# A minibinder against an RGS9-binding protein-like target

The starting design was a helical minibinder of 75 residues, set against a helical surface of Regulator of G-protein signaling 9-binding protein-like, from Clupeocephala.

Target sequence: MNHWRQSVVEIQTRKRQVNECERAQAALSKVTACFQQMANFLGSNMDRSFLREELEETRTAAHKICSGLHRRLLSLLTEMEQGQEDKEQAERLWVIFLSSLENFQQDLQKVKVLRELFPLI

Starting binder: KMTKKEIVEIAKENLNNYSIYTKAFFLNLIRMIEYEGADKKEIKKEIKEFIKFLEKRDGDNEEEIKFLKKLLKKV

The predicted pose of the binder on its target:
């Protein structure tokens, strides 16, 4: 493979990696929204073992996405060159990721308090 | 050496002192410690990787790097 074809492969690889981060961020936004909705039922008449099990599964999924996305975004932003269009997209994803982290941490604290107030049996 | 609780307190105290990249890093670090039970080896690895990111960036982040290197030594 000649030198310019190697550069094209690197550009295509970066676009794929950024798209994977976009999909992971979309999944994180969906999972954290689900987590927040389920947390709103804690202490209600719907607060039974099924809800608590779903809440924990969703929490675990959100943490897994956070860990993978943080690592992948940081790696991309470390290696990408200034001025590339895909870098600006990755930077926008970092801002969205920060917002999801802030919201998720608020909901985690809310759930921690509510579990202490409303223990199941 | 610092406890995991002291590391979280330092991250919270400095959450808004630097760039949005460092804010997200500190929020993720707090999450790793408080909700995933990260040990000090994992914490050191994350700080090292973030310092590497900052060292490769253009811009004025020398104070950020100095702070994080000092923190890394205490962990």
């Amino acid at each position: 493979m000649n030198h310019w074809r190697q550069s094209v492969v690197e550009i295509q690889t970066r676009k794929r990696q950024v798209n994977e981060c976009e999909r992971a961020q979309a999944a994180l936004s969906k999972v954290t929204a689900c987590f927040q909705q389920m947390a709103n039922f804690l202490g209600s008449n719907m607060d039974r073992s099924f809800l608590r099990e779903e809440l924990e599964e969703t929490r675990t999924a959100a943490h897994k996405i956070c860990s993978g996305l943080h690592r992948r975004l940081l790696s991309l932003l470390t290696e990408m060159e200034q001025g590339q269009e895909d870098k600006e997209q990755a930077e926008r994803l970092w801002v969205i990721f920060l917002s999801s982290l802030e919201n998720f941490q608020q909901d985690l604290q809310k759930v921690k308090v509510l579990r202490e107030l409303f223990p199941l049996i | 050496k610092m406890t995991k609780k002291e590391i979280v307190e330092i991250a919270k105290e400095n959450l808004n002192n630097y760039s949005i990249y460092t804010k997200a890093f500190f929020l993720n670090l707090i999450r790793m410690i408080e909700y995933e039970g990260a040990d000090k080896k994992e914490i050191k690895k994350e700080i090292k990787e973030f310092i590497k990111f900052l060292e490769k960036r253009d811009g004025d982040n020398e104070e950020e790097i100095k702070f994080l290197k000092k923190l890394l030594k205490k962990v």

Binder helix 2 supplied most of the interface. At one end, its Y21 lay against target L77 and W94. In the middle, K23 formed a salt bridge with target E102, and L27 rested on target L101. Farther along, R31 and Y35 met target H63. From helix 3, F50 and F53 covered target L74, with F53 also reaching L77 and T78.

All structures and binding outcomes here were computed, not measured. Each mutant was built on, and compared with, the best design so far, called the working design. Replacements always refer to the binder.

## The middle of helix 2

L27F/E46P was predicted to be unfavorable for binding. F27 spread across target L98, L101, E102 and Q105, but the backbone hydrogen bond to Q105 disappeared. Position 46 only grazed the target before and after. Proline may have disturbed helix 3, though its effect could not be separated from the ring's.

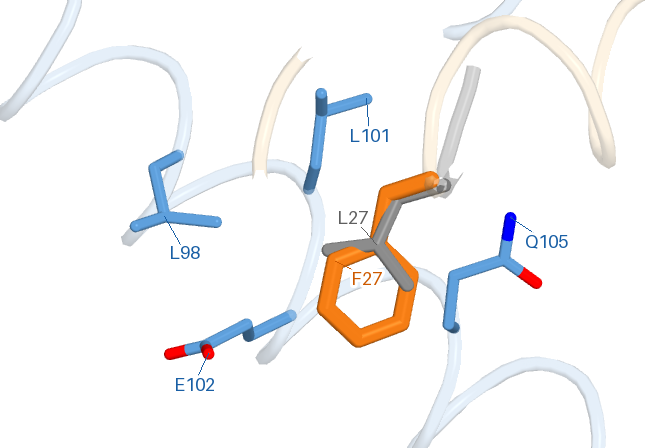
L27F beside target L98, L101, E102 and Q105, with the old side chain gray, the new one orange and target residues blue. Each close-up shows one of several predicted models, with close polar atoms joined by dashes; the discussion ignores those that don't recur across predictions.

Under K23Y/K56Q, predicted affinity fell sharply. Y23 still lay on target L98, but offered E102 a neutral hydrogen bond in place of lysine's salt bridge. Q56 kept the contact with target T78. Losing the charge pair was a plausible cause, although both replacements removed a positive charge.

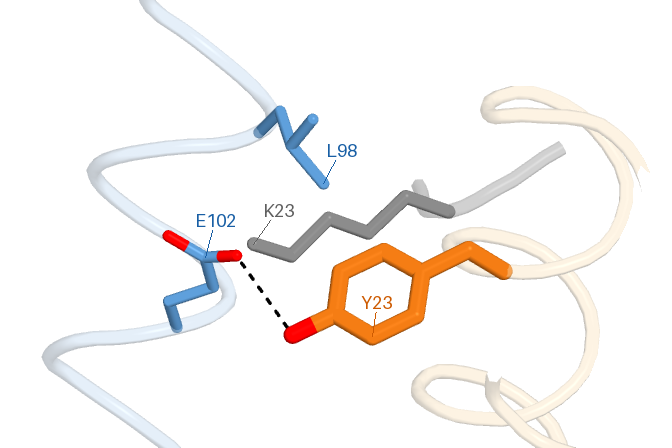
K23Y with target L98 and E102.

Y21V/L27H/N28L/F50I amounted to a neutral change in the prediction. V21 kept target W94 but no longer reached L77, and H27 occupied roughly leucine's place without the backbone hydrogen bond. L28 and I50 only brushed the target. The contacts did not explain why these losses cost so little, and the starting design stayed in place.

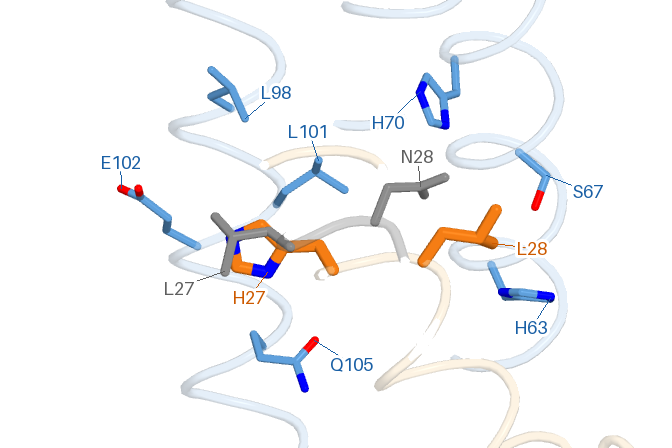
L27H and N28L near target H63, H70, L101, E102 and Q105.

## Helix 2 from W94 to the R59 and L108 patch

With N28L/Y35F, the binder was expected to bind more readily. L28 presented a nonpolar side chain to target H70, where asparagine had sat. F35, lacking tyrosine's hydroxyl, left target H63 for L108 and K112 and made a backbone hydrogen bond to R59. Both replacements may have suited the nonpolar parts of this surface, and the pair became the working design.

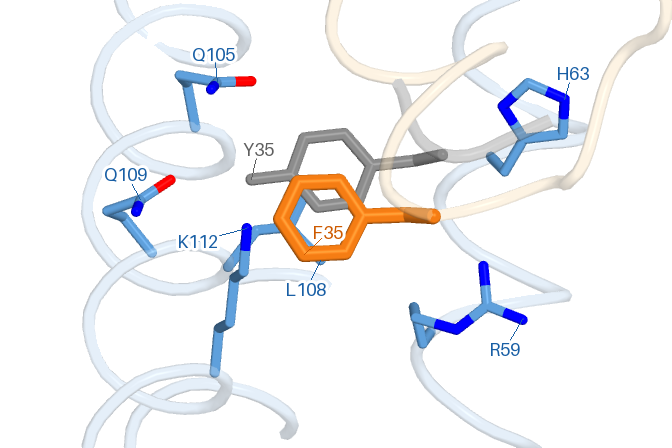
Y35F among target R59, H63, L108 and K112.

A24G/E36A was computed to be favorable for binding. A24 had rested on target W94, whereas G24 only skimmed it and its neighbors. A36 kept the contact with target H63 but gave up glutamate's salt bridge to R59. Backbone hydrogen bonds appeared from binder I20 to target W94 and from L27 to Q105, suggesting that smaller residues let the helix settle closer. Both replacements were carried forward.

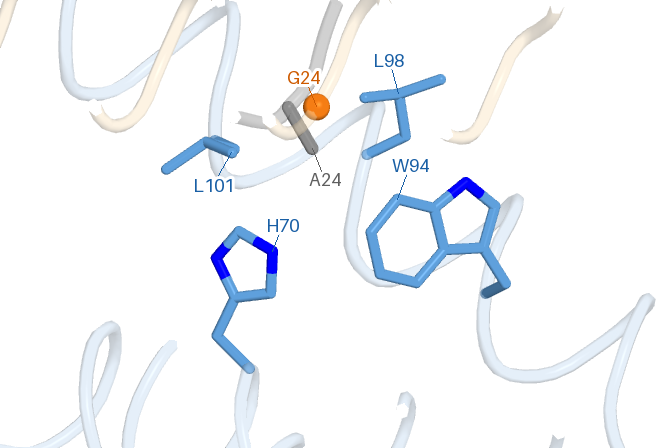
A24G facing target H70, W94, L98 and L101.

Under E34D/F35D/A36L/F53W, modelled affinity held steady. The shorter D34 lost the salt bridge to target K112. D35 also left K112, but formed a salt bridge with target R59 and a hydrogen bond with H63, which perhaps compensated. L36 stayed on H63, and W53 covered the same target residues as phenylalanine, adding a hydrogen bond to the L74 backbone. The working design was unchanged.

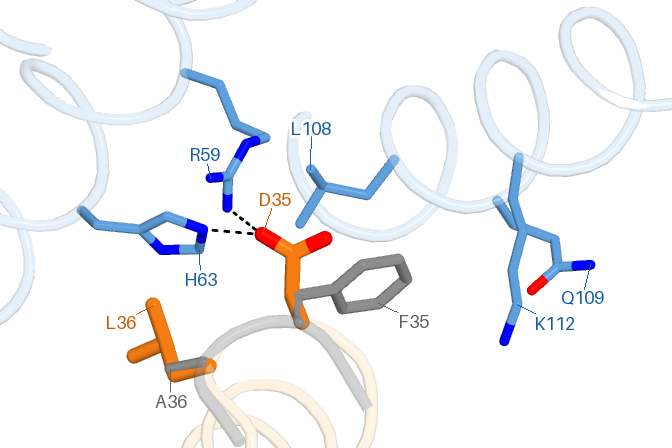
F35D and A36L near target R59, H63, L108 and K112.

The prediction for Y21F/F35I was a large setback. F21 retained target L77 and W94, while I35 traded K112 for R59 and H63 and kept L108. Binder L27 lost its backbone hydrogen bond to target Q105. Isoleucine had neither a ring's reach nor aspartate's charge, which may have mattered, but the missing hydroxyl at 21 could also have contributed.

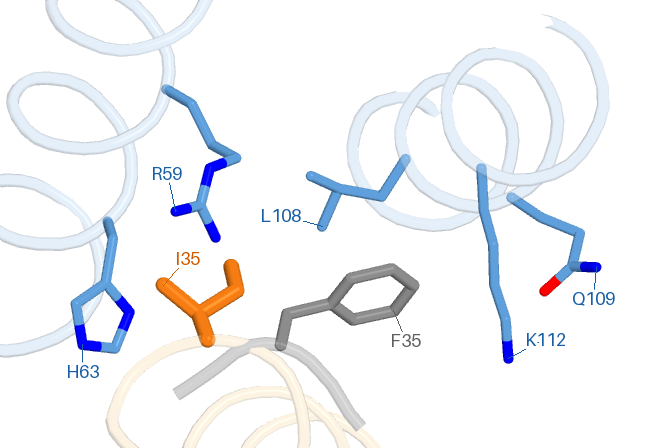
F35I with target R59, H63, L108 and K112.

## Around H63 and Q105

Carrying I30F/R31Y/F53M/R57I, the binder was predicted to bind far less readily. F30 gained contact with target Q105, while Y31 exchanged arginine's hydrogen bonds to H63 and Q105 for one to R59. M53 held target L74 but lost L77 and T78. I57 touched T78 but could not reproduce arginine's salt bridge to target E91 or hydrogen bond to the L77 backbone. The weakened hold around L77 was one likely contributor.

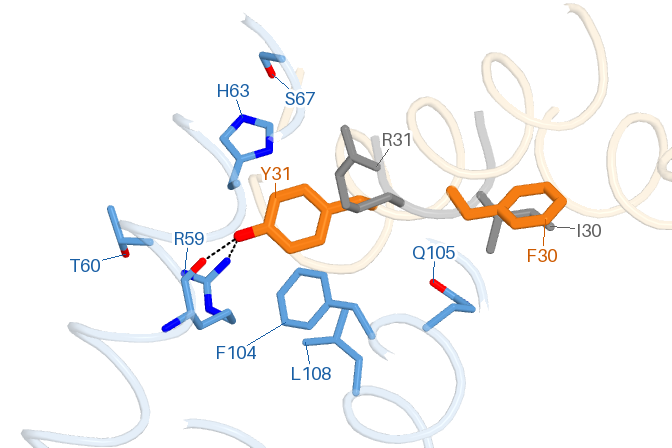
R31Y and I30F near target R59, H63, F104, Q105 and L108.

Y21I/R31D/F35Y/R57V was strongly unfavorable for predicted binding. I21 lost target L77, and D31 kept only a hydrogen bond to H63. Y35 gained a hydrogen bond to target Q109 but left K112. V57 touched target E81 and, like isoleucine before it, lacked arginine's links to L77 and E91. That shared loss cast suspicion on position 57 without isolating it.

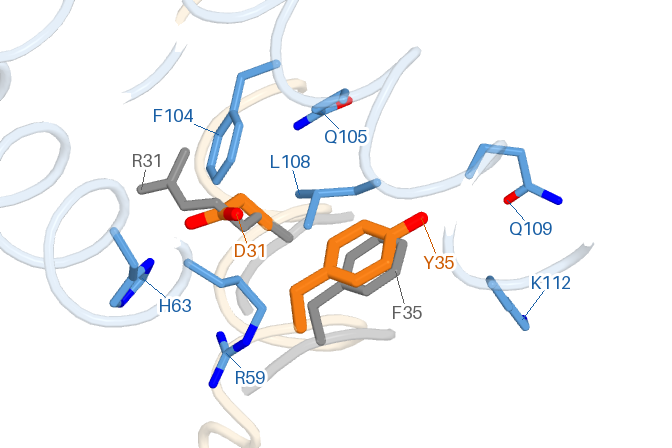
R31D and F35Y near target R59, H63, L108, Q109 and K112.

Under R31S/L72K, computed affinity stayed about level. S31 still hydrogen-bonded to target H63 and lay against it, but gave up F104, Q105 and L108. Binder position 72, on helix 4, had no lasting target contact in either form. Arginine's long reach therefore seemed dispensable, although this mutant was not adopted.

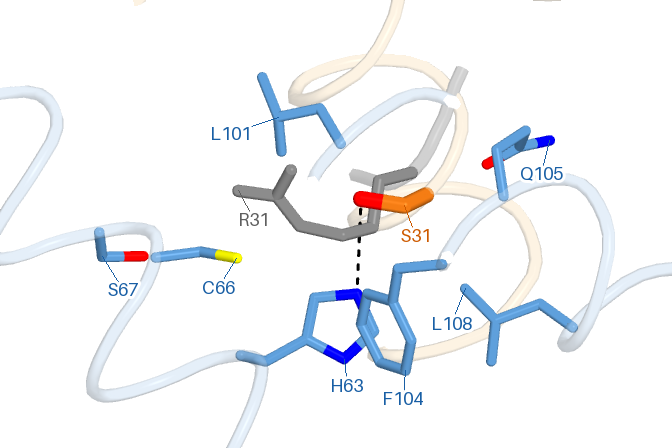
R31S with target H63, F104, Q105 and L108.

L27I/R31S/M32L/K70E came out as a predicted improvement. I27 stayed on target L101 and moved from Q105 to E102, while S31 again held H63. L32 added contact with H63 where methionine had made no consistent one, and binder L28 now reached target L101. Binder position 70 stayed clear of the target. Since R31S had been neutral in the previous mutant, the gain probably depended on its companions, perhaps through a snugger nonpolar fit. All four entered the working design.

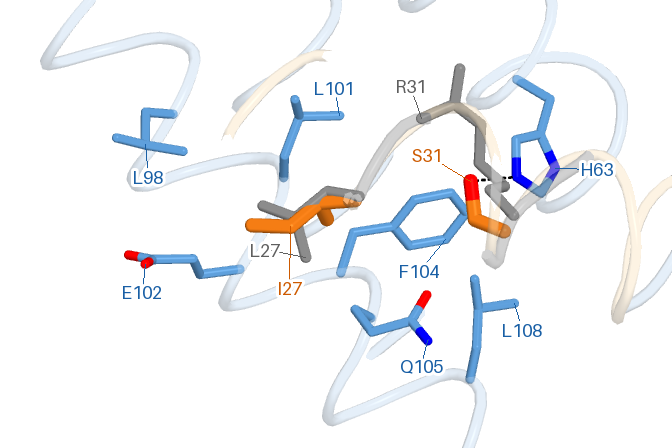
R31S and L27I near target H63, L101, E102 and Q105.

## The L74 and L77 patch and its neighbors on helix 2

With L32F/F53A, the binder was expected to bind much less readily. The larger F32 added target S67 to its H63 contact, while A53 kept L74 but fell short of L77. Binder I20 lost its backbone hydrogen bond to target W94, and L28 lost L101. Removing a ring from the leucine patch, or wedging one in beside H63, may have shifted helix 2.

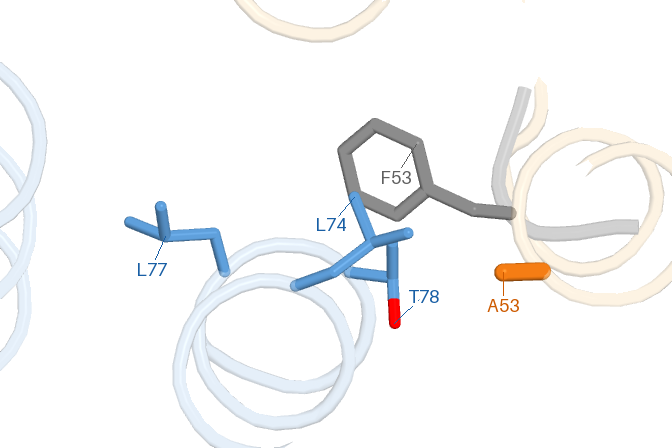
F53A opposite target L74, L77 and T78.

F25N/L28M was modelled as unfavorable for binding. F25 had only grazed target H70 and W94, and N25 grazed H70 alone. M28 kept target H70 and L101 and added C66 and S67, yet binder R57 lost its hydrogen bond to the L77 backbone. Broader contact did not rescue the pair, possibly because F25 had helped support the binder's own fold.

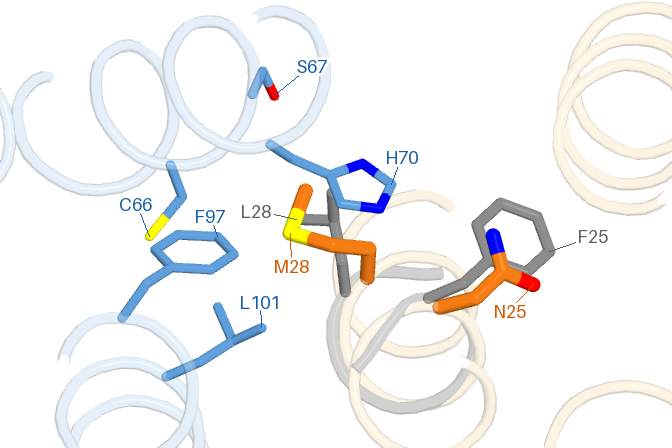
L28M and F25N near target C66, S67, H70 and L101.

Under I30E/F53M, predicted affinity dropped steeply. E30 made a hydrogen bond to target Q105, which isoleucine had scarcely touched. M53 lay on target R71 and L74 and again missed L77, while the hydrogen bonds from binder I20 and R57 disappeared. This strengthened the inference that position 53 needed a ring to span both leucines.

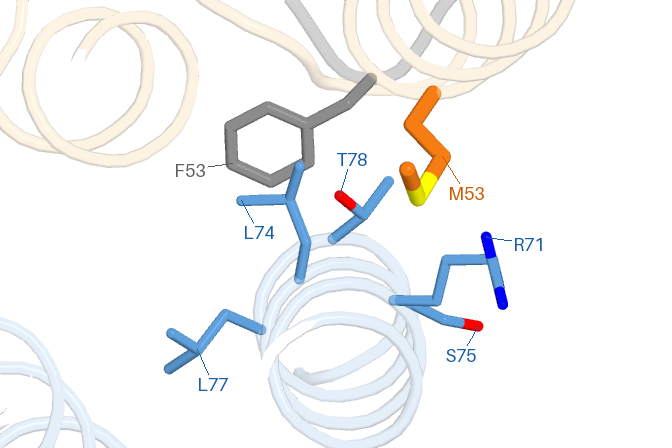
F53M with target R71, L74 and L77.

In the prediction, L32M/F35Y was a setback. These reversions left M32 only brushing target H63, and binder S31 also lost its packing there. Y35 kept target R59, L108 and K112 and hydrogen-bonded to Q109, where phenylalanine had simply lain against it. The extra polar bond apparently did not offset the looser fit around H63.

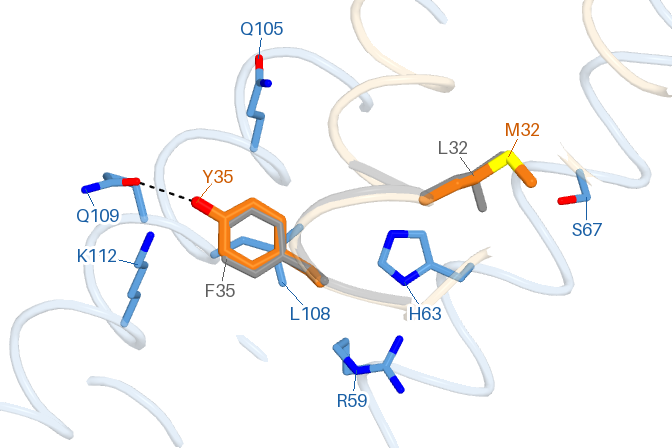
F35Y and L32M near target R59, H63, L108, Q109 and K112.

Given Y21L/E34K/F50Q/F53W, the binder was predicted to bind far less readily. No reliable bound arrangement emerged, so the new contacts were unknown. Previously, Y21 had covered target L77 and W94, F50 had rested on L74, F53 on L74 and L77, and E34 had hydrogen-bonded to Q109. W53 had been tolerated in an earlier combination, so the two lost rings and the charge reversal were likelier causes.

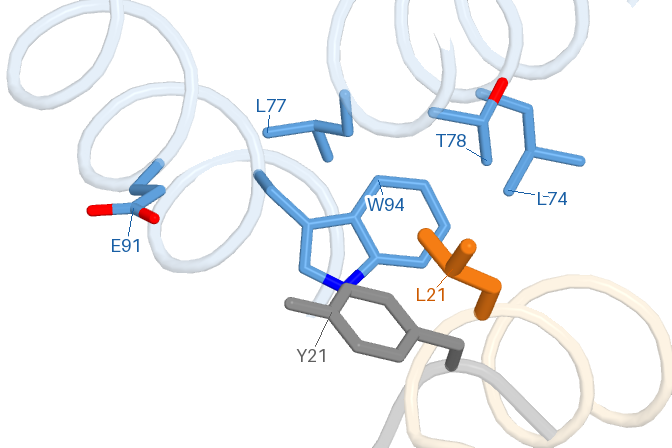
Y21L near target L77, E91 and W94.

## What the target asked of a binder

The best design overall was the one reached with L27I/R31S/M32L/K70E, which also carried N28L/Y35F and A24G/E36A. It was predicted to bind far better than the start, with a confidently modelled interface.

Final binder: KMTKKEIVEIAKENLNNYSIYTKGFFILLISLIEFAGADKKEIKKEIKEFIKFLEKRDGDNEEEIKFLKELLKKV

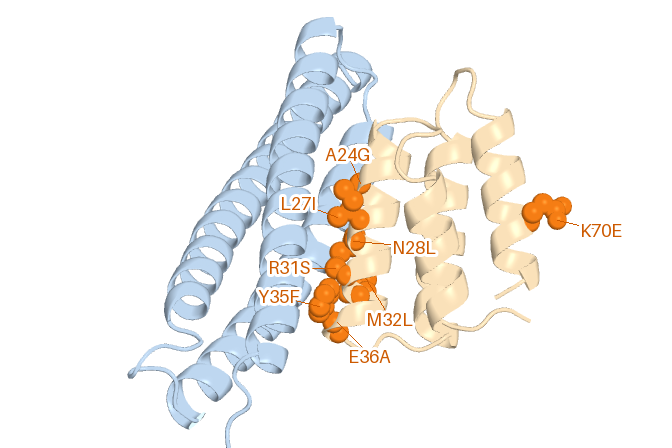
The whole final complex, with the target pale blue, the binder pale orange and side chains that differ from the start as orange spheres.

Because replacements came in groups, preferences at single positions remained inferences. Around target L74, L77 and W94, the predictions favored aromatic residues at binder positions 21, 50 and 53, although valine at 21 and isoleucine at 50 were tolerated together once. I20 lay on W94, and glycine at 24 appeared to leave room for close approach.

In the middle, they favored aliphatic residues at 27 and 28 against target L101 and H70, with K23 pairing with E102. Around target H63, a small hydrogen-bonding serine sufficed at 31, beside leucine at 32 and alanine at 36. Position 35 was best served by phenylalanine across target L108, Q109 and K112, with E34 bonding to Q109.

The predictions disfavored mutants that replaced the ring at 53 with alanine or methionine, swapped R57 for a branched nonpolar residue, removed the charge at 23, or put proline in helix 3.